Side-chain changes in a minibinder against an Rrf2 family regulator

The target is an Rrf2 family transcriptional regulator from a Xanthomonadales bacterium, possibly just one domain: MYLSRPAEYALRAMTYIARLEPGRRIRTIDLSKEIDVPAPFLSKIMRSLALAGIVDAKKGHHGGFLLAKDPGEVRFIDVLRAVEFEPSTEHCLFGLRNCDARNPCPLHHEWSLLREQIENWARCHSLAESLDSDRVTRRT

The 64-residue binder starts as: SKHFFKHALAQPPFTRVVLSPILKLFRRILGSPAADRLARDLKRRFDRGEMFFHDAMDELRKNL

Predicted structure:
């Protein structure tokens, strides 16, 4: 699985939002500052997540975004699919020019071996992982 | 506010799951002491919340 910048930015957004108090909304401009993502780019990502039913968007003065589902109901693959159209072995892991399935670099085959394991992890784990890890770290 | 605490709150568990095997692959394929030191340094900084996934990938690409 290729992890694009939109995909990472979406995961940052979902990780942060999952840790907010239940019912608390966050506006794009504030979220942008918290996760280090340019606001215009983040606005496009949040629209994609809302269209996928992962976040709820409310316009207006007290508007913003919150999770539309419990964190345990949002798998990582659901987030990736909302902002990444297709996982592919056709692209180089490191983004090297002229490296694809028809013209592979030395690392291309090793990457293809890891892709399936990473995809399986994304299908089996949810945003609830963000809560458990953070809570354990904070207690110590 | 502390820099690594801010990024730690936003650091996604999935990007850690993706980065770890990529760093191991990088070390195995290149096999040099320099590649080993870079991978260890990037993992340390990533785990501390000093950088995000694509920051680490950008550093790896500079060394390919």
């Amino acid at each position: 699985m290729y992890l694009s910048r939109p995909a990472e930015y979406a995961l940052r957004a979902m990780t942060y939002i999952a840790r907010l108090e239940p019912g608390r909304r966050i506006r794009t401009i504030d979220l942008s500052k918290e996760i280090d993502v340019p606001a215009p780019f983040l606005s496009k990502i949040m629209r994609s997540l809302a269209l996928a039913g992962i976040v709820d968007a409310k316009k207006g003065h007290h508007g913003g975004f919150l999770l539309a589902k419990d964190p345990g109901e949002v798998r990582f693959i659901d987030v990736l699919r909302a902002v990444e159209f297709e996982p592919s072995t056709e692209h180089c892991l490191f983004g090297l020019r002229n490296c694809d399935a028809r013209n592979p670099c030395p690392l291309h085959h090793e990457w293809s071996l890891l892709r399936e394991q990473i995809e399986n992890w994304a299908r089996c784990h949810s945003l609830a992982e963000s809560l458990d890890s953070d809570r354990v770290t904070r207690r110590t | 506010s502390k820099h690594f605490f801010k990024h730690a709150l936003a650091q996604p568990p999935f990007t850690r799951v993706v980065l770890s095997p990529i760093l191991k692959l990088f070390r195995r394929i290149l096999g040099s002491p320099a590649a080993d030191r870079l991978a260890r340094d990037l993992k340390r900084r990533f785990d501390r919340g000093e950088m995000f996934f694509h920051d680490a990938m950008d550093e790896l690409r500079k060394n390919l």

Every structure and binding outcome here is computed, and none comes from measurement.

If P12S were the only difference from the starting design, would binding remain the same? No, it is predicted to increase greatly. In the loop before the binder's second helix, proline has no stable contact, whereas serine rests against target L11. The pose shifts, adding a salt bridge from binder K6 to target E34 and packing against target M1 and Y2. Freeing the backbone from proline's ring may allow this fit. This design becomes the baseline, the best so far, on which later steps build.

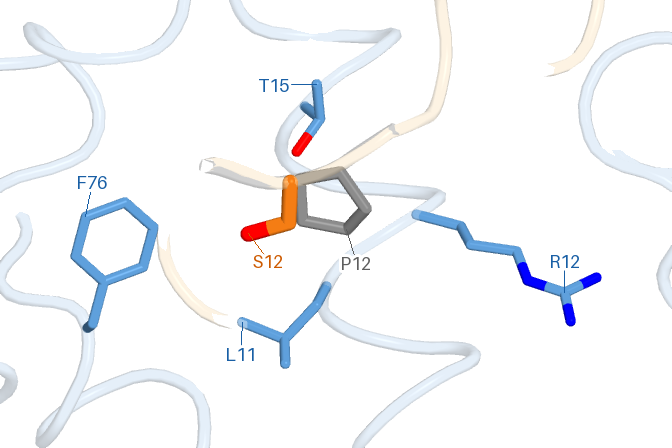
P12S is shown near target L11, R12, T15 and F76, with the old side chain gray, the new one orange and target residues blue. These views use one predicted model apiece and draw its polar contacts as dashes; the description keeps to bonds found in a majority of the models.

After I29L, how well does the binder bind? Probably about as well as before. On the second helix, leucine keeps target L107 and reaches F94 and L96, but binder M57 and R61 lose F94. The gains and losses may cancel, and the baseline stands.

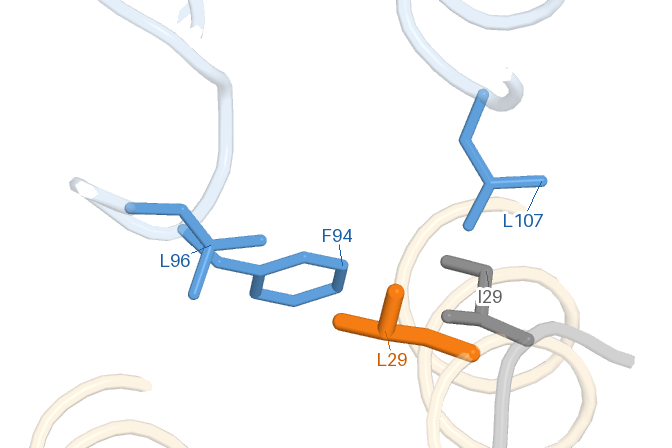
I29L is shown with target F94, L96 and L107.

Were the binder to carry I22R, how would it fare? Likely far worse than the baseline. The second-helix isoleucine sits against target L93, F94 and W111. Arginine abandons them to lie against L114 and hydrogen-bond to Q117, suggesting that this oily patch accommodates a charge poorly.

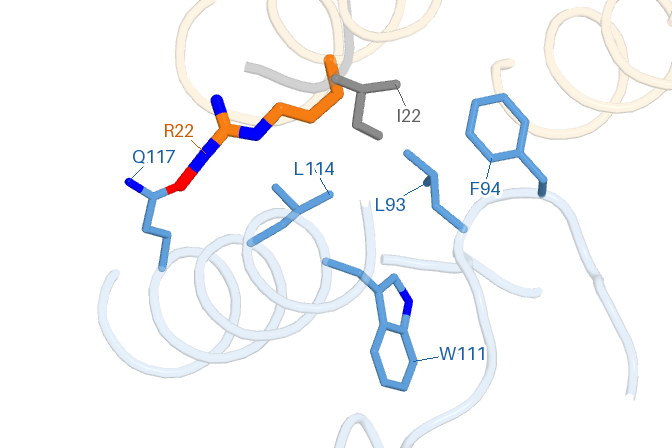
I22R is shown with target L93, F94, W111, L114 and Q117.

What's the likely effect of P13Q+I29A+F52Y? A loss in predicted binding. Early in the second helix, Q13 gives up proline's contacts with target F76 and S130 and touches W121. A29 still meets target L107, and the loop residue Y52 adds a hydrogen bond to target D36. Losing proline's fit may matter, but this step cannot separate the changes.

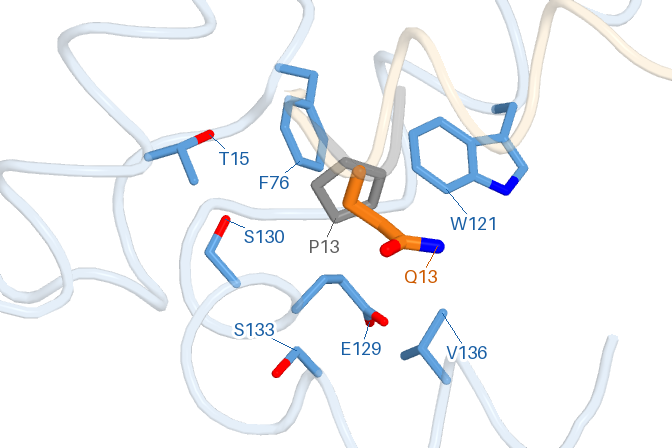
P13Q is shown with target F76, W121, E129 and S130.

If H7N+L9Y+F52E were the only differences from the baseline, would binding hold steady? No, it is expected to fall sharply. On the first helix, N7 hydrogen-bonds to the backbone of target E34, and position 9 keeps its backbone bond to target R19. E52 forms a salt bridge with target R12 but lies near target E8. Repulsion there could contribute, as could the loss of binder K6's salt bridge.

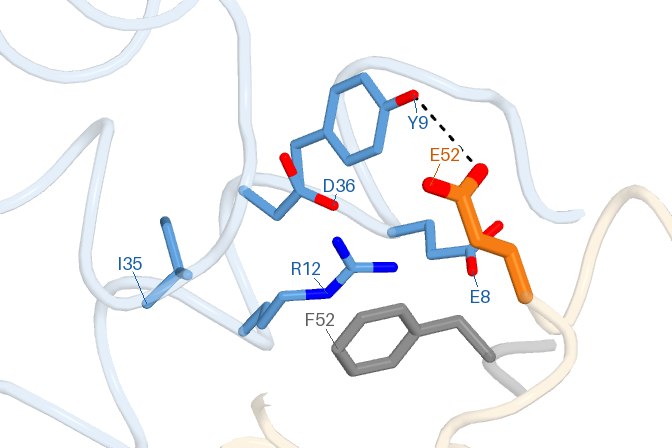
F52E is shown with target E8, Y9 and R12.

How well does the binder bind after L25M? Probably much as before. This second-helix position trades target L107 and E110 for W111 and L114, so a flexible hydrophobic side chain seems to find comparable surface nearby. The baseline keeps leucine.

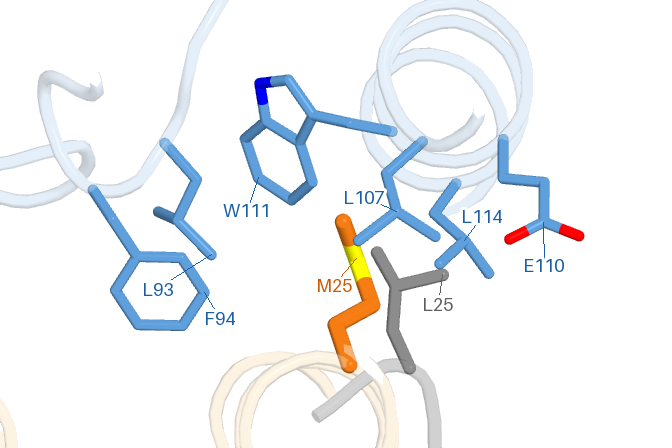
L25M is shown with target L107, E110, W111 and L114.

With L9H+F14E+L25M, how would the binder fare against the baseline? Likely much worse. Binder F14, on the second helix, fills a pocket of target L11, F76, L80, I118, W121 and A122. Glutamate loses L80, I118 and A122 while hydrogen-bonding to target T15 and S130. H9 switches from target R19 to the E34 backbone, and M25 touches target E110 and L114. Since L25M alone is tolerated, a charge in the hydrophobic pocket is a plausible cause, though L9H may contribute.

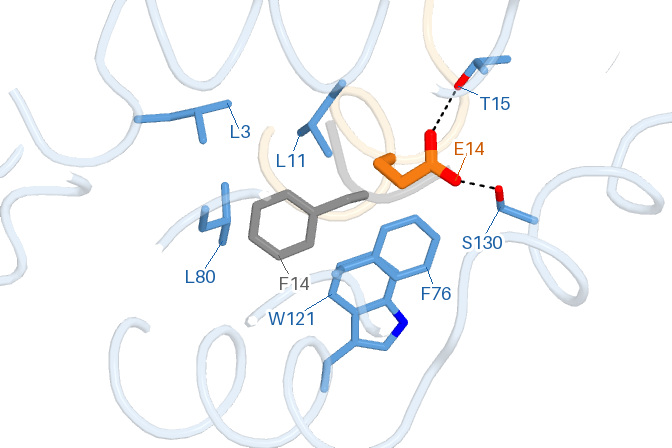
F14E is shown with target L11, T15, F76, L80, W121 and S130.

What is L25I likely to do? It probably makes no real difference to binding. Isoleucine keeps target L107 and exchanges E110 for F94 and L114. Position 25 appears to accept several similarly sized hydrophobic shapes, and the baseline is unchanged.

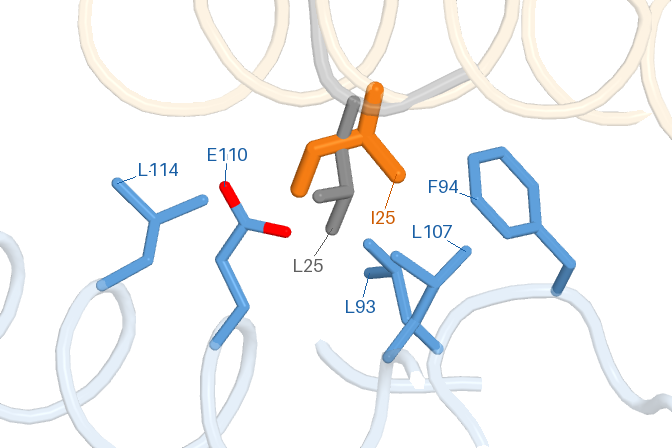
L25I is shown with target F94, L107, E110 and L114.

Would binding stay the same with S12Y+V17M+L60Y? No, it is predicted to drop steeply, and the binder cannot be placed reliably. In the baseline, S12 touches target L11, V17 on the second helix touches W121, and L60 on the fourth touches F94. Each replacement is larger, so crowding is possible, but there are no dependable new contacts to show it.

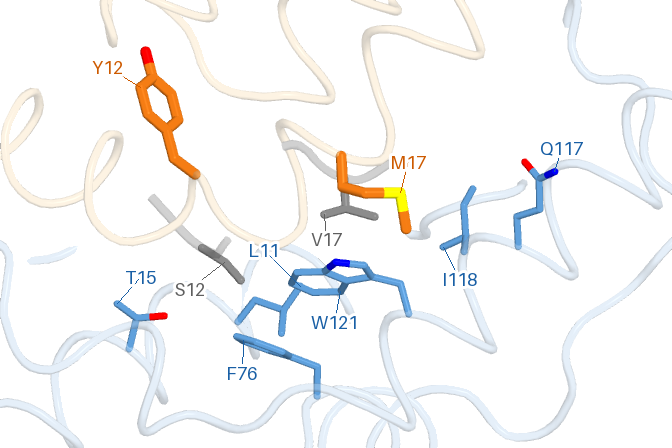
V17M and S12Y are shown with target L11, F76, I118 and W121.

After I29M, how well does the binder hold the target? Probably about as well as the baseline, which stays. Methionine retains target L107 and adds F94, while binder R61 loses its hydrogen bond to the F94 backbone. As with leucine, extra hydrophobic reach brings no evident benefit.

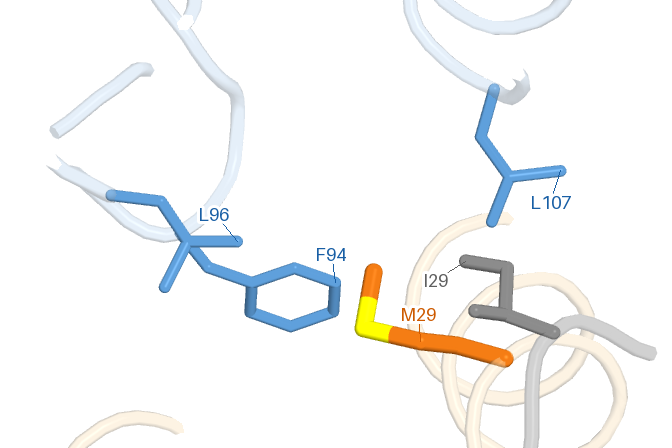
I29M is shown with target F94, L96 and L107.

Were the binder to carry F53T, how would it compare? Likely far worse, with no trustworthy binding position. On the fourth helix, F53 lies against target L3 and E8 and bonds to E8 through its backbone. Threonine is small and polar and favors helices less, so it may both leave a gap and unsettle that backbone.

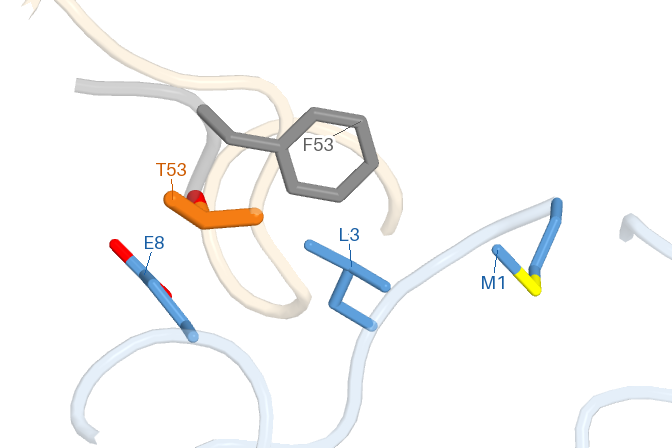
F53T is shown with target M1, L3 and E8.

What's the likely effect of K6S+P13N+L25V? A large predicted loss in binding. On the first helix, S6 cannot form lysine's salt bridge with target E34. N13 replaces packing against target F76, E129 and S130 with a hydrogen bond to the E129 backbone, and V25 loses target L107. Each change gives something up, so none can be singled out.

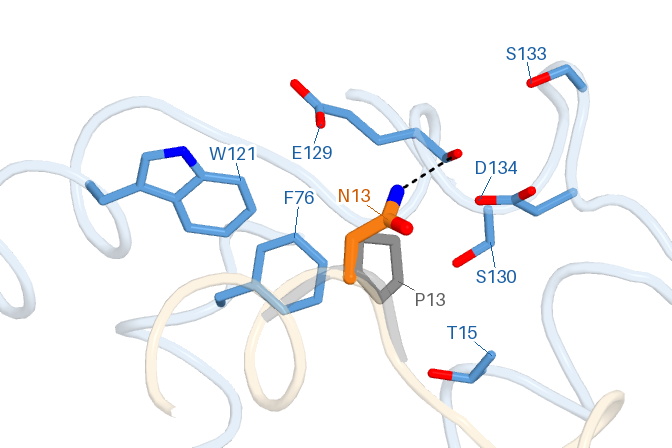
P13N is shown with target F76, E129 and S130.

If R61K were the only difference, would binding remain the same? Yes, it is expected to stay about level. On the fourth helix, arginine lies against target F94 and hydrogen-bonds to its backbone, whereas lysine only grazes it. Binder K6 also loses its salt bridge, so neither polar link seems essential. The baseline keeps arginine.

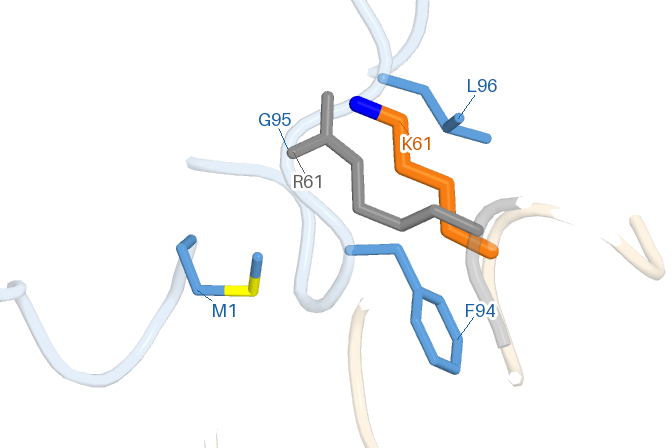
R61K is shown with target F94, G95 and L96.

After Q11D+F14Y+F26L, how well does the binder bind? Probably far less well, and its placement becomes uncertain. In the baseline, the loop residue Q11 brushes target T15, and F26 on the second helix has no consistent target contact. Tyrosine's hydroxyl may be unwelcome in the pocket that holds binder F14, but either companion change could also disturb the binder's shape.

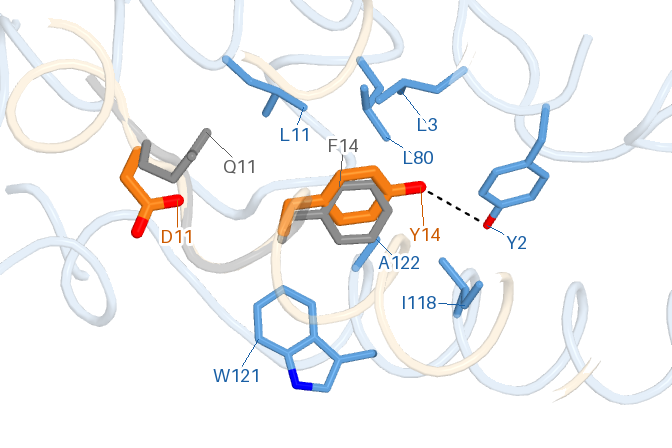
F14Y and Q11D are shown with target L11, L80, I118, W121 and A122.

How would a binder carrying A10L+F14G+F52Y fare? Likely much worse than the baseline. On the first helix, L10 moves from target R12 and I35 to Y16, while Y52 again bonds to target D36. G14 makes only glancing contact with target L3 and W121. The emptied pocket is the most plausible explanation, although it is not tested alone.

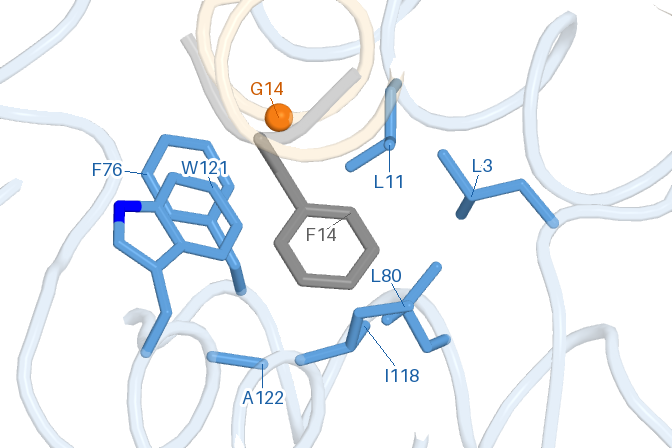
F14G is shown with target L11, F76, L80, I118, W121 and A122.

What is the likely result of P21K+I29K+R61K? A predicted gain in binding. Within the second helix, K21 touches target L114 where proline touched I118, and removing proline may steady the helix. K29 keeps target L107 and adds a salt bridge to E110, so lysine's carbon chain and charged tip both find partners. K61 lies against target F94 and L96 without arginine's backbone bond. R61K alone makes little difference, which points toward the other changes or the combination. All three enter the new baseline.

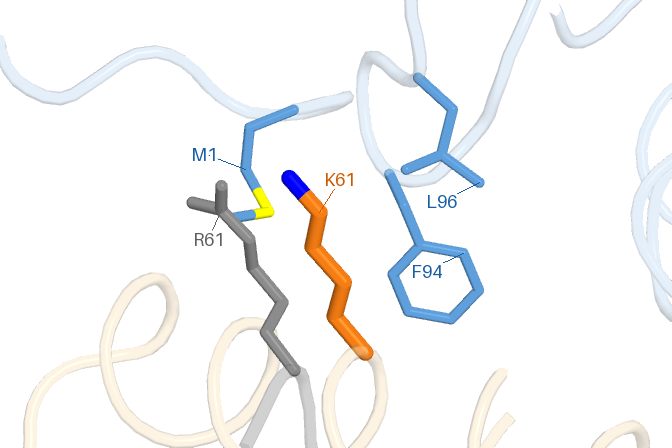
R61K is shown with target M1, F94 and L96.

If H7F+F14M+F53M were added to this baseline, would binding remain the same? No, it is predicted to decrease. F7 extends from target D36 to E34 and I35. M14 keeps most of the pocket but loses target I118, and M53 keeps target L3 and the backbone bond to E8 but no longer packs against E8. Methionine may fill these sites less fully than a ring, though the changes' separate effects are unknown.

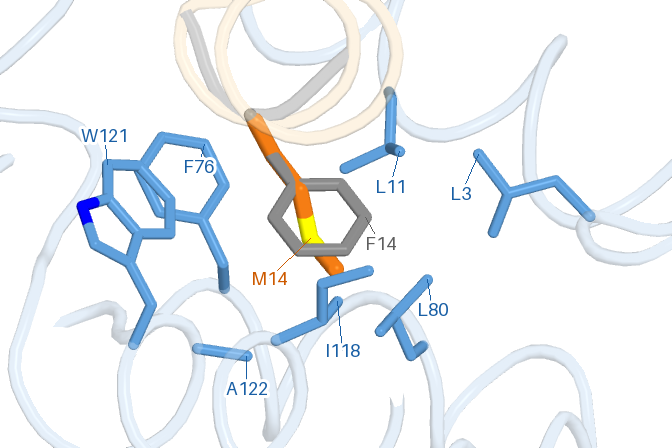
F14M is shown with target L11, F76, L80, I118, W121 and A122.

After F52W, how well does the binder bind? Probably about as well as before. Tryptophan keeps target R12 and D36 and gains a hydrogen bond to D36, but leaves E8 and Y9. Binder F53 and H54 also lose their backbone bonds to target E8. The trade appears even, and phenylalanine stays.

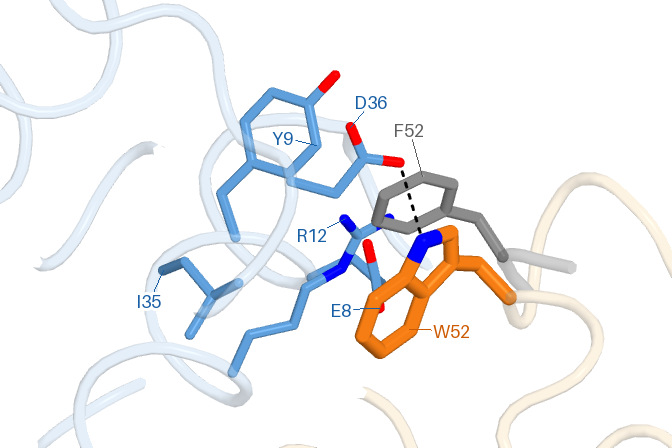
F52W is shown with target E8, Y9, R12 and D36.

Were the binder to carry P13G+F52Y+L64M, how would it fare? Likely worse than the baseline. G13 replaces proline's packing with a backbone bond to target S130. Y52 hydrogen-bonds to target D36 and the I35 backbone but leaves E8 and Y9, while the terminal M64 keeps target F94 and adds L107. The new bonds may not repay the lost packing, but no single change can be blamed.

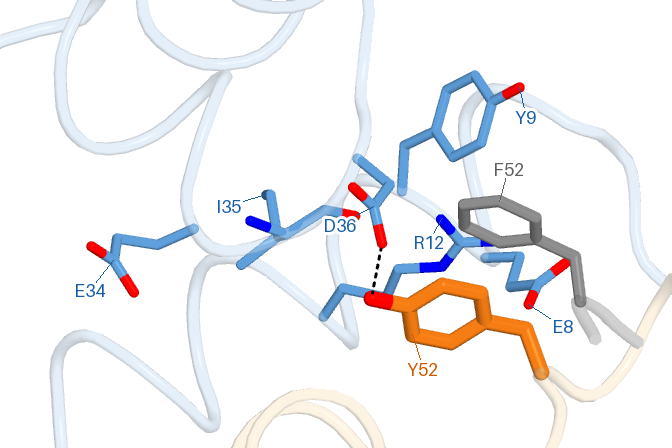
F52Y is shown with target E8, Y9, R12, I35 and D36.

The best design overall carries P12S+P21K+I29K+R61K and is predicted to bind far better than the start, with a confidently modelled interface: SKHFFKHALAQSPFTRVVLSKILKLFRRKLGSPAADRLARDLKRRFDRGEMFFHDAMDELKKNL

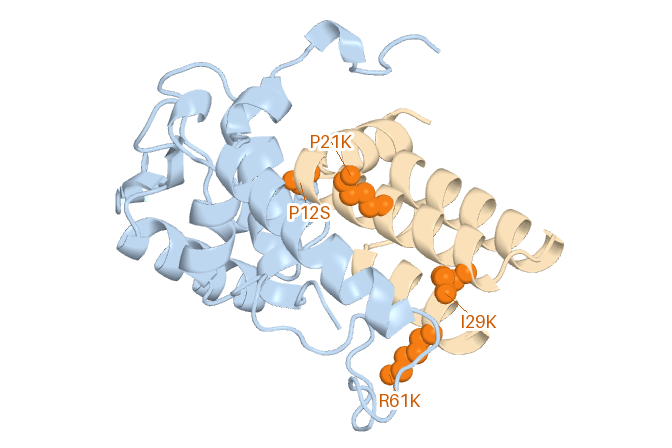
The whole final complex is shown with the target pale blue, the binder pale orange and side chains that differ from the start as orange spheres.

What, then, does this target want from a binder? The predictions favor a broad hydrophobic face with polar contacts around it. The clearest single changes support serine over proline at binder position 12, isoleucine at 22 against target L93 and W111, and phenylalanine at 53 against target L3 and E8. Combined changes suggest keeping F14 in the pocket around target F76 and W121, with P13 beside it. Binder M57, L60, K61 and L64 gather around target F94.

Elsewhere there is more latitude. Position 25 accepts leucine, isoleucine or methionine, and 52 accepts phenylalanine or tryptophan. Lysine at 29, paired with target E110, is favored together with lysines at 21 and 61. The predictions argue against arginine at 22 and threonine at 53 and, less directly, against a charged, polar or tiny residue at 14, an acid at 52 near target E8, and giving up close packing for an extra hydrogen bond.